# Sequence edits to a minibinder against a DUF2188 domain-containing protein

The surface covered by the binder is formed mostly by helices of the target, with a smaller contribution from a loop. It mixes oily side chains with acidic, basic and amide-bearing ones, so a partner must offer both nonpolar packing and well-placed polar groups. The target is a DUF2188 domain-containing protein from Bacillaceae, and the binder is a 93-residue minibinder. Nothing here was tested at the bench: the structures, and every effect on binding, are a model's predictions.

Target sequence: MSWTKNDYPNSMKNLPEATRNKAIEIANALLDDQYDEGRAIAIATSQAEKMKNENQEMYHVVPHDDKWAIKKENSNEVDEIFTTKQEAMEKGHSLIKTEDVHLTIHRQDGTIERVQNQGS

Starting binder sequence: SLSDRDRRRIRRLYEEILRLLTRFFSRRTAESIVRSFLSAFEAHGDDVPLARIIFRVTLRMEGVELKDSRVRRLFRRVFDLAEELFDVMRRAR

A model of the two together, with the target as the first chain:
Amino acid sequence: MSWTKNDYPNSMKNLPEATRNKAIEIANALLDDQYDEGRAIAIATSQAEKMKNENQEMYHVVPHDDKWAIKKENSNEVDEIFTTKQEAMEKGHSLIKTEDVHLTIHRQDGTIERVQNQGS
Amino acid sequence: SLSDRDRRRIRRLYEEILRLLTRFFSRRTAESIVRSFLSAFEAHGDDVPLARIIFRVTLRMEGVELKDSRVRRLFRRVFDLAEELFDVMRRAR
């Protein structure tokens, strides 16, 4: 049975409408893949709320020419360059505290090490 | 722990996923898709089938129609690369 924007689990009723519609799509896909209903709803809600947070400013700590940099997710330019990863991370943590941003920390090889925010 | 070879492989896989996605999306959208996959991976990393489902749904929400066989093959390749990336990263834990 598939959920719709007009017929959805009661547990989703307090979600903002856009977030709820995303959760419904994820939940239906999980049901099609044989997840049980309760687990499908819980996973879908959690994932949809993470997707809502993608409208927040997202910063990255990335390797940059043998040094490290902070850049905004949607920028082709780095915001600030630092000699060490630790210096870049300290700036990133300051941004978490002051600007309610998500910070994605990369390893030297460019892969994701972790994602941080105030709620982490 | 990961060898230097494994670390370079991880970076190549990540960059290749982004390169493939930018054939169909702006760079901004492609990066958003990768971020959504990696966020799902961080949350559900021991459940690769789940991460794959979330990635597929994310693509559909971004307007990807999987009716064209060329598009399906491209995104199947993206899924395979993402699974390989996840497997290498899992061994690093």

In the starting model, helices 2 and 3 of the binder and the loop between them made the contacts. On helix 2, binder R35 formed a salt bridge with target E54, S36 hydrogen-bonded to the same residue, and H44 lay against target I43. In the loop, D47 hydrogen-bonded to target Y35. On helix 3, L50, I53, I54, V57 and M61 supplied a largely nonpolar face. Each step below edited the template, meaning the best-ranked design up to that point.

## 1. S39I and L50A

Two binder positions were edited. S39, on helix 2, made only a glancing contact with target K50. L50, on helix 3, packed against target L30, Y35 and I43. The pair is expected to make a stronger binder, and both edits were carried forward. In the new model I39 rested against target K50, M51 and E54, while A50 kept contact with Y35 and added a hydrogen bond to it from its backbone. The pose shifted, D47 gained packing on Y35, and M61 lost its contact with M51. A larger nonpolar side chain at 39 probably helped, but the two edits were not separated.

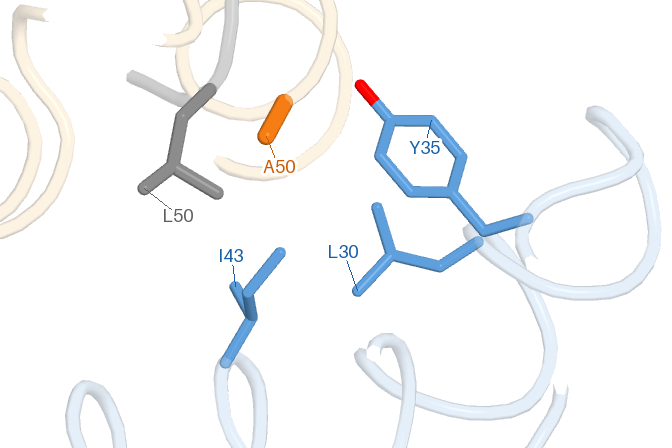
Close-up of L50A, with target residues L30, Y35 and I43; the old side chain is gray, the new one orange and the target blue. Only one of the repeated predictions is pictured each time, with dashes for its possible hydrogen bonds; some don't hold up in repeat predictions, and the text doesn't count them.

## 2. D47E, I54Y and R60Y

D47, in the binder's loop, hydrogen-bonded to and packed against target Y35 and formed a salt bridge with target R39. On helix 3, I54 lay against target Q47, and R60 sat at the edge of target E25. The triple edit scored far below the template in the predictions and was dropped. The model did not settle on a reliable placement for this variant, so its new contacts cannot be read. Glutamate keeps the charge of aspartate but is longer, and tyrosine is much bulkier than isoleucine; either change may have been hard to fit, and the combination does not say which mattered.

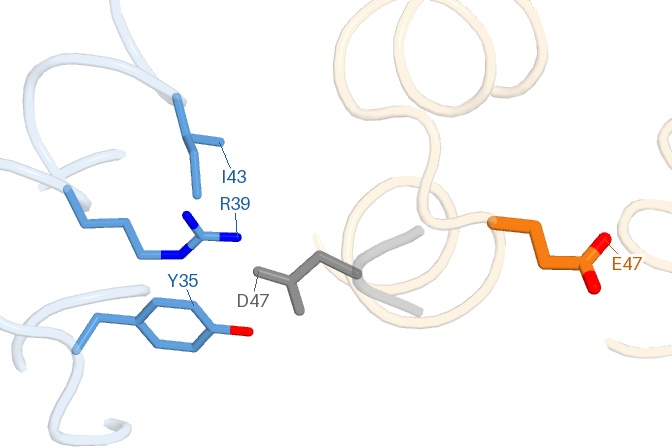
Close-up of D47E, with the variant laid onto the earlier design's pose and target residues Y35, R39 and I43 shown.

## 3. S26A and A40S

S26 lies in a binder loop and had no lasting contact with the target. A40, on helix 2, only grazed target Q47. Together the edits are predicted to impair binding, and the template was kept. A26 remained clear of the target and S40 still just grazed Q47. With contacts essentially unchanged, the model offers no visible explanation for the loss.

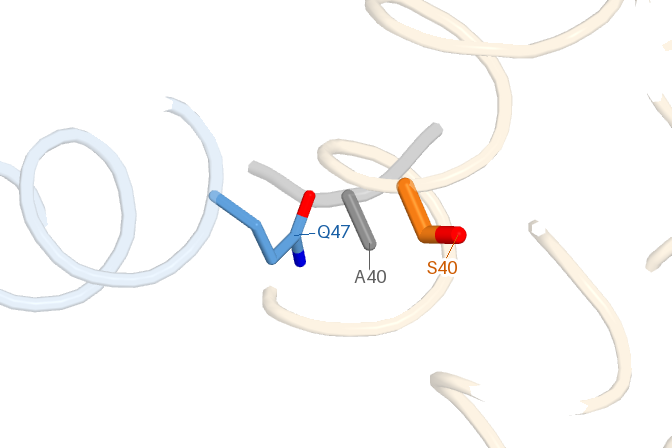
Close-up of A40S beside target residue Q47.

## 4. R11W and I54V

R11, on binder helix 1, did not reach the target, whereas I54 on helix 3 packed against target Q47. The modelled interaction became weaker with both edits in place, and neither was retained. W11 still touched nothing on the target, and V54 still lay against Q47, although the pose shifted. Valine is smaller than isoleucine and may have filled the space less well, but the tryptophan could equally have contributed.

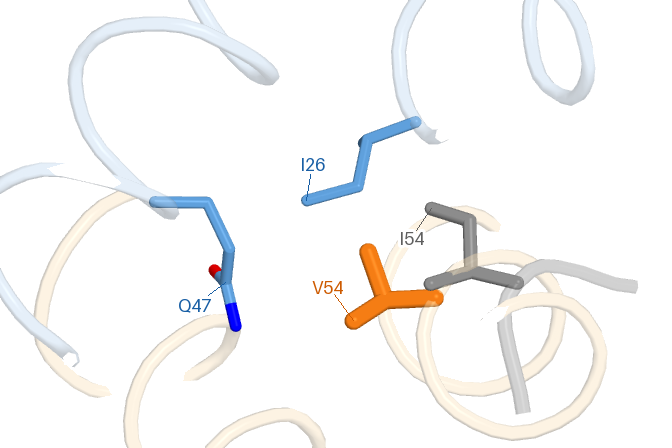
Close-up of I54V, with the old binder laid onto the new pose and target residues I26 and Q47 shown.

## 5. R35E

This single edit reversed a charge on binder helix 2. In the template, R35 stood at the margin of target E54, its earlier salt bridge no longer present. R35E is predicted to be deleterious, so arginine stayed. The new E35 placed a negative charge close to the negative charge of E54, the pose shifted, and the backbone hydrogen bond from S36 to target Q47 disappeared. Repulsion between like charges is the likely reason.

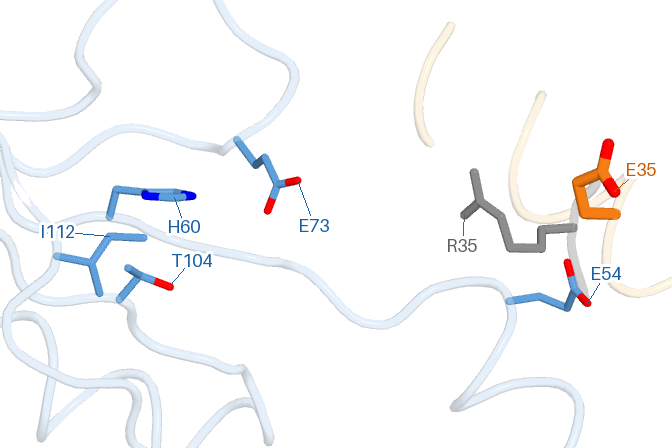
Close-up of R35E, with target residues including E54 and E73.

## 6. E31R, H44F and V57A

E31, on helix 2, had no steady partner on the target. H44, on the same helix, packed against target I43, and V57 on helix 3 packed against target E25 and I26. The three edits together are expected to give a weaker binder, and the template did not change. F44 kept the contact with I43, R31 gained none, and A57 held I26 but lost E25. Elsewhere, S32 and S36 gained contacts with target N55, and R35 regained its salt bridge with E54. Those gains did not rescue the prediction. The smaller side chain at 57 is one plausible cause, though not an isolated one.

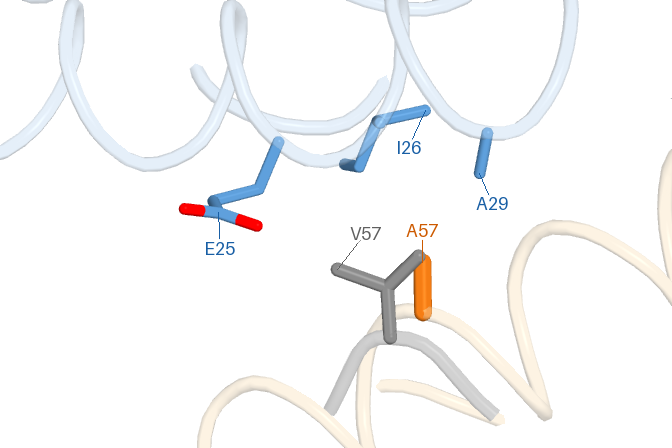
Close-up of V57A, with target residues E25, I26 and A29.

## 7. M61F

M61, on binder helix 3, packed against target K22 and E25. Replacing it with phenylalanine is predicted to be neutral, and methionine was retained. F61 held both contacts and added one with target M51. Both side chains are large and nonpolar, which probably explains why the exchange made so little difference.

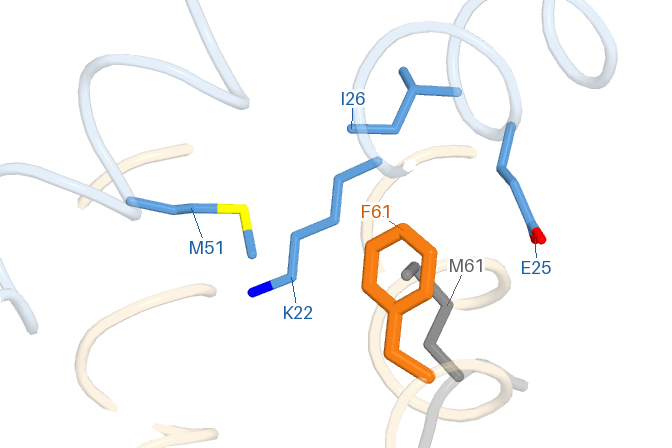
Close-up of M61F, with target residues K22, E25, I26 and M51.

## 8. P49N

P49 sits at the beginning of binder helix 3, where it brushed target Y35. The single edit to asparagine is predicted to improve binding, and N49 became part of the template. It formed hydrogen bonds with target D33 and Y35. Proline's side chain has no hydrogen-bonding group while asparagine's amide does, so the new polar contacts are the likely source of the gain.

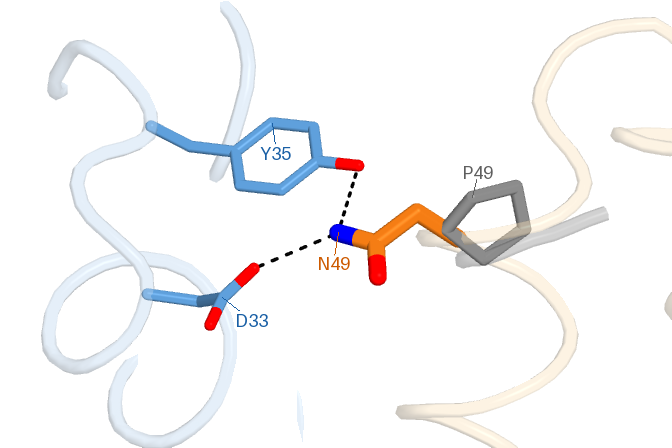
Close-up of P49N, with target residues D33 and Y35.

## 9. S32R, A43Q and H44F

All three positions are on binder helix 2. S32 was at the fringe of target N55, A43 was similarly marginal to target K50, and H44 packed against target I43. The edited design scored above the template, and all three changes were carried forward. R32 now packed against N55. Q43 hydrogen-bonded to target S46 and Q47 and lay against S46 and K50, while F44 preserved the contact with I43. Longer side chains at 32 and 43 probably reached more of the target, but the share due to each edit is unknown.

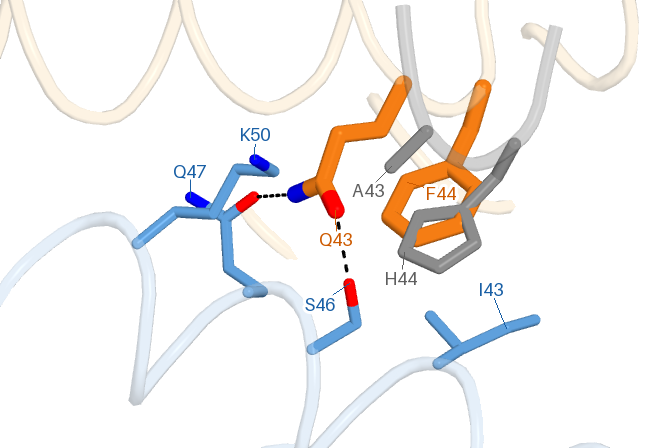
Close-up of A43Q and H44F, with target residues I43, S46, Q47 and K50.

## 10. A40I and Q43P

A40, on helix 2, contributed a backbone hydrogen bond to target Q47. Its neighbor Q43 hydrogen-bonded to target S46 and Q47 and packed against S46 and K50. The double edit is expected to be a much weaker binder, and the template stood. I40 packed against target M51 and I54 gained a contact with I26, but P43 was left with marginal contact to Q47 and K50. The hydrogen bonds from S36 to Q47 were lost, as was its packing on M51. Proline lacks glutamine's amide and fits poorly within helices, which may account for much of the damage, though A40I was changed alongside it.

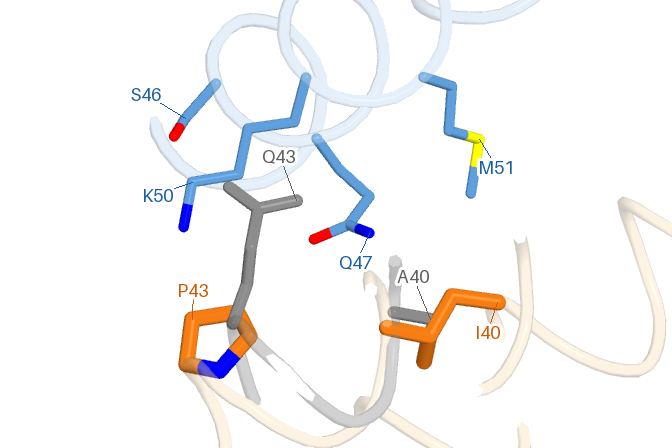
Close-up of Q43P and A40I, with target residues S46, Q47, K50 and M51.

## 11. E31F and Q43E

E31, on helix 2, made slight contact with target K72, and Q43 had the same contacts with S46, Q47 and K50 as before. With both residues replaced, the modelled interaction was far weaker, and neither edit was kept. F31 lost touch with the target. E43 retained a hydrogen bond to S46 and formed a salt bridge with K50, but no longer bonded to Q47. The pose shifted, and hydrogen bonds from R35 to N55 and from S36 to Q47 vanished. The new salt bridge evidently did not offset the other changes in the prediction.

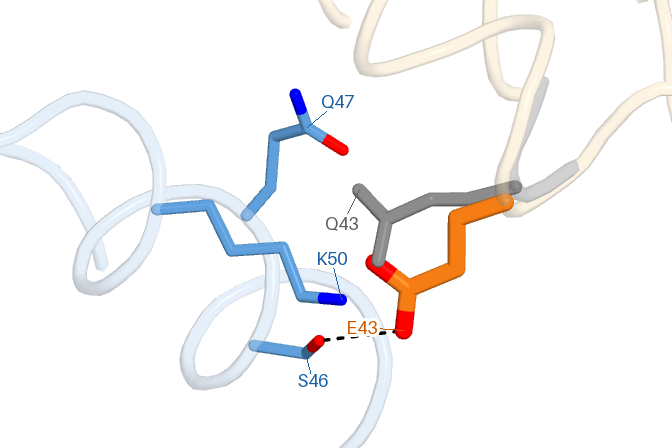
Close-up of Q43E, with the old binder laid onto the new pose and target residues S46, Q47 and K50 shown.

## 12. E31V and I54T

The same E31 was changed again, this time with I54, the helix 3 residue lying against target Q47. The pair is predicted to be strongly deleterious and was set aside. V31 only grazed target E73. T54 touched both I26 and Q47, yet the pose shifted and hydrogen bonds to Q47 from S36, A40 and Q43 were lost. Threonine is smaller and more polar than isoleucine, which may suit this nonpolar position poorly, but E31V cannot be excluded as a cause.

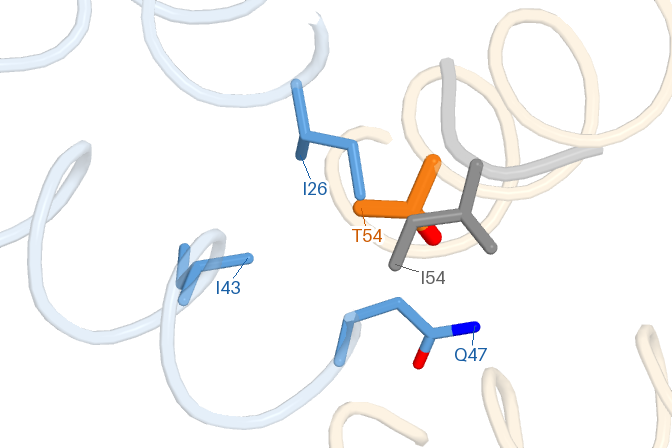
Close-up of I54T, with the old binder laid onto the new pose and target residues I26, I43 and Q47 shown.

## 13. I39L and I54T

I39, on helix 2, packed against target K50, M51 and E54; I54 had its usual contact with Q47. This combination scored far below the template, which again went forward unaltered. L39 kept K50 and E54 but lost M51, while T54 stayed against Q47. The side-chain hydrogen bonds to Q47 from S36 and Q43 were also gone. Leucine and isoleucine are equally oily but differently branched, so shape may matter at 39; the shared edit at 54 leaves that unsettled.

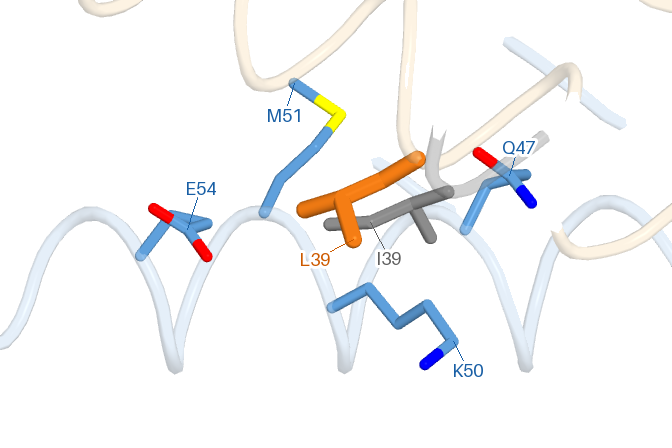
Close-up of I39L, with target residues Q47, K50, M51 and E54.

## 14. R60K

R60, on binder helix 3, formed a salt bridge with target E25. Changing it to lysine left predicted binding about the same, and arginine remained. K60 formed the same salt bridge, consistent with positive charge being the important feature here.

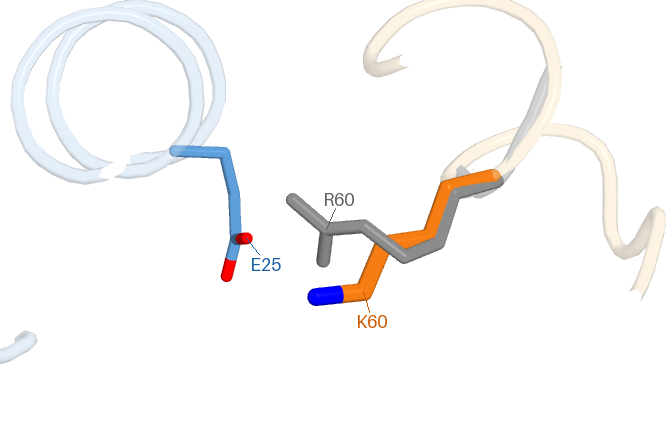
Close-up of R60K beside target residue E25.

## 15. S36G and F37L

S36, on helix 2, hydrogen-bonded to target Q47 through both backbone and side chain and packed against target M51. Its neighbor F37 had no steady contact with the target. The double edit is predicted to be beneficial, and both changes entered the template. G36 kept only the backbone hydrogen bond to Q47, and L37 remained out of contact. The listed contacts shrank while the prediction improved, so they do not explain the result.

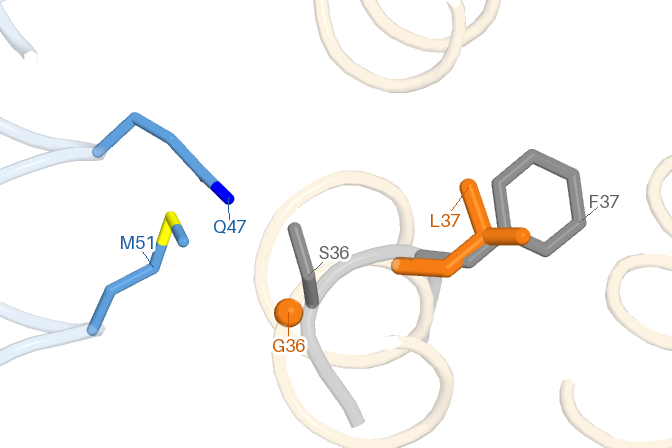
Close-up of S36G and F37L, with target residues Q47 and M51.

## 16. I53V

I53, on binder helix 3, packed against target A29, L30 and D33. Valine in its place is expected to bind about equally well, and isoleucine was kept. V53 preserved all three contacts, although A50 lost its packing on target Y35. The two side chains are similar in character and size, which probably accounts for the small effect.

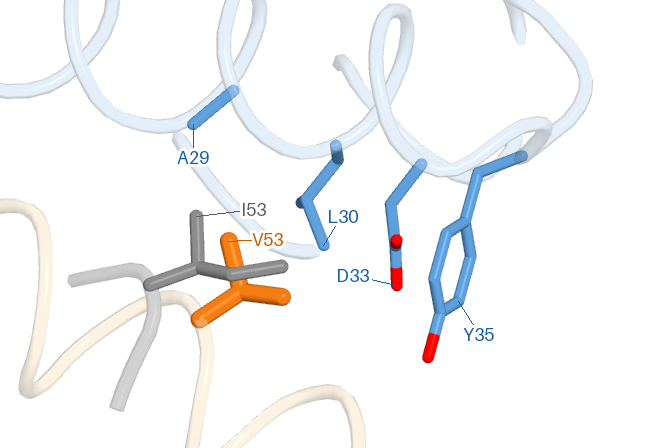
Close-up of I53V, with target residues A29, L30, D33 and Y35.

## 17. R11E

R11, on helix 1, was out of contact with the target. Reversing its charge is predicted to be neutral, and the template was not changed. E11 also touched nothing on the target, in keeping with a position away from the interface.

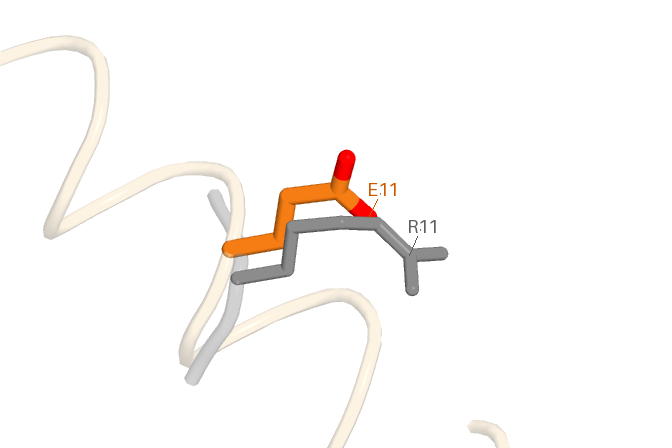
Close-up of R11E; no target residue is close enough to be drawn.

## 18. I39S, Q43G and V57A

On helix 2, I39 packed against target K50, M51 and E54, and Q43 bonded to S46 and Q47 while resting on S46 and K50. On helix 3, V57 packed against E25 and I26. The triple edit is predicted to impair binding and was not adopted. S39 and G43 were reduced to marginal contacts, A57 retained only I26, and the hydrogen bond from R35 to target N55 was lost. Three smaller side chains probably gave up packing together, with no way to apportion the loss.

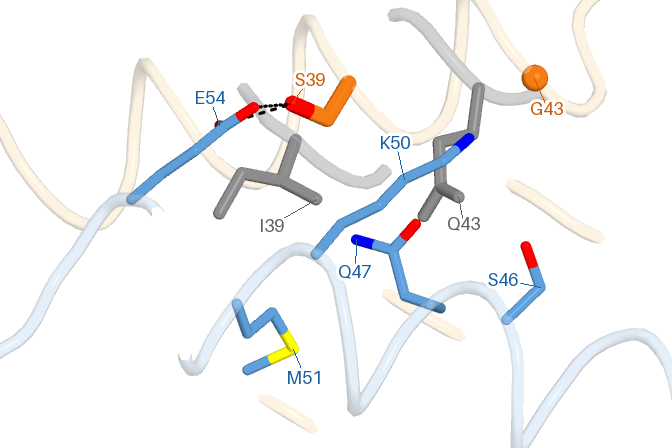
Close-up of I39S and Q43G, with target residues S46, Q47, K50, M51 and E54.

## The final design

The template set at step 15 was the overall best, and it is predicted to bind far better than the starting design. Its modelled interface is confident.

Final binder sequence: SLSDRDRRRIRRLYEEILRLLTRFFSRRTAERIVRGLLIAFEQFGDDVNAARIIFRVTLRMEGVELKDSRVRRLFRRVFDLAEELFDVMRRAR

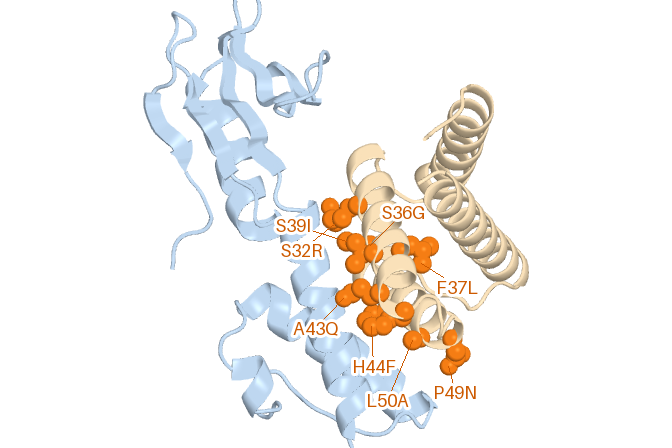
The whole final complex, with the target pale blue, the binder pale orange and the side chains that differ from the start shown as orange spheres.

## What this target wants from a binder

The predictions favor a helix 2 that combines nonpolar and polar contacts. At binder position 39, isoleucine packs against target K50, M51 and E54; serine and leucine both appeared in weaker combinations. At 43, glutamine can reach S46, Q47 and K50, and proline, glutamate and glycine all accompanied losses, though never alone. Phenylalanine at 44 maintains contact with I43, but its own effect is unresolved. Near target E54 and N55, position 35 should avoid negative charge, a lesson supported by a single edit. Arginine at 32 and the glycine and leucine at 36 and 37 came in with favorable sets, so their separate value is uncertain.

Around target Y35, the clearest gain came from asparagine at 49, whose polar side chain also reaches D33. Aspartate at 47 bonds to Y35 and pairs with R39; glutamate there failed only in company. Alanine at 50 still contacts Y35, but its benefit was not separated from that of I39.

Helix 3 calls for nonpolar side chains where it packs. Isoleucine or valine serves at 53, and methionine or phenylalanine at 61. At 54, isoleucine is the cautious choice, since valine, threonine and tyrosine all occurred in weaker variants. Valine at 57 is likewise safer than alanine, which lost contact with E25 both times. Position 60 should carry a positive charge to pair with E25.

What to avoid, on these predictions, is like charge facing E54, proline within helix 2, and the trimming of several packing residues at once. Contact counts alone are a poor guide: some variants gained contacts and were predicted to weaken, while the last improvement lost some.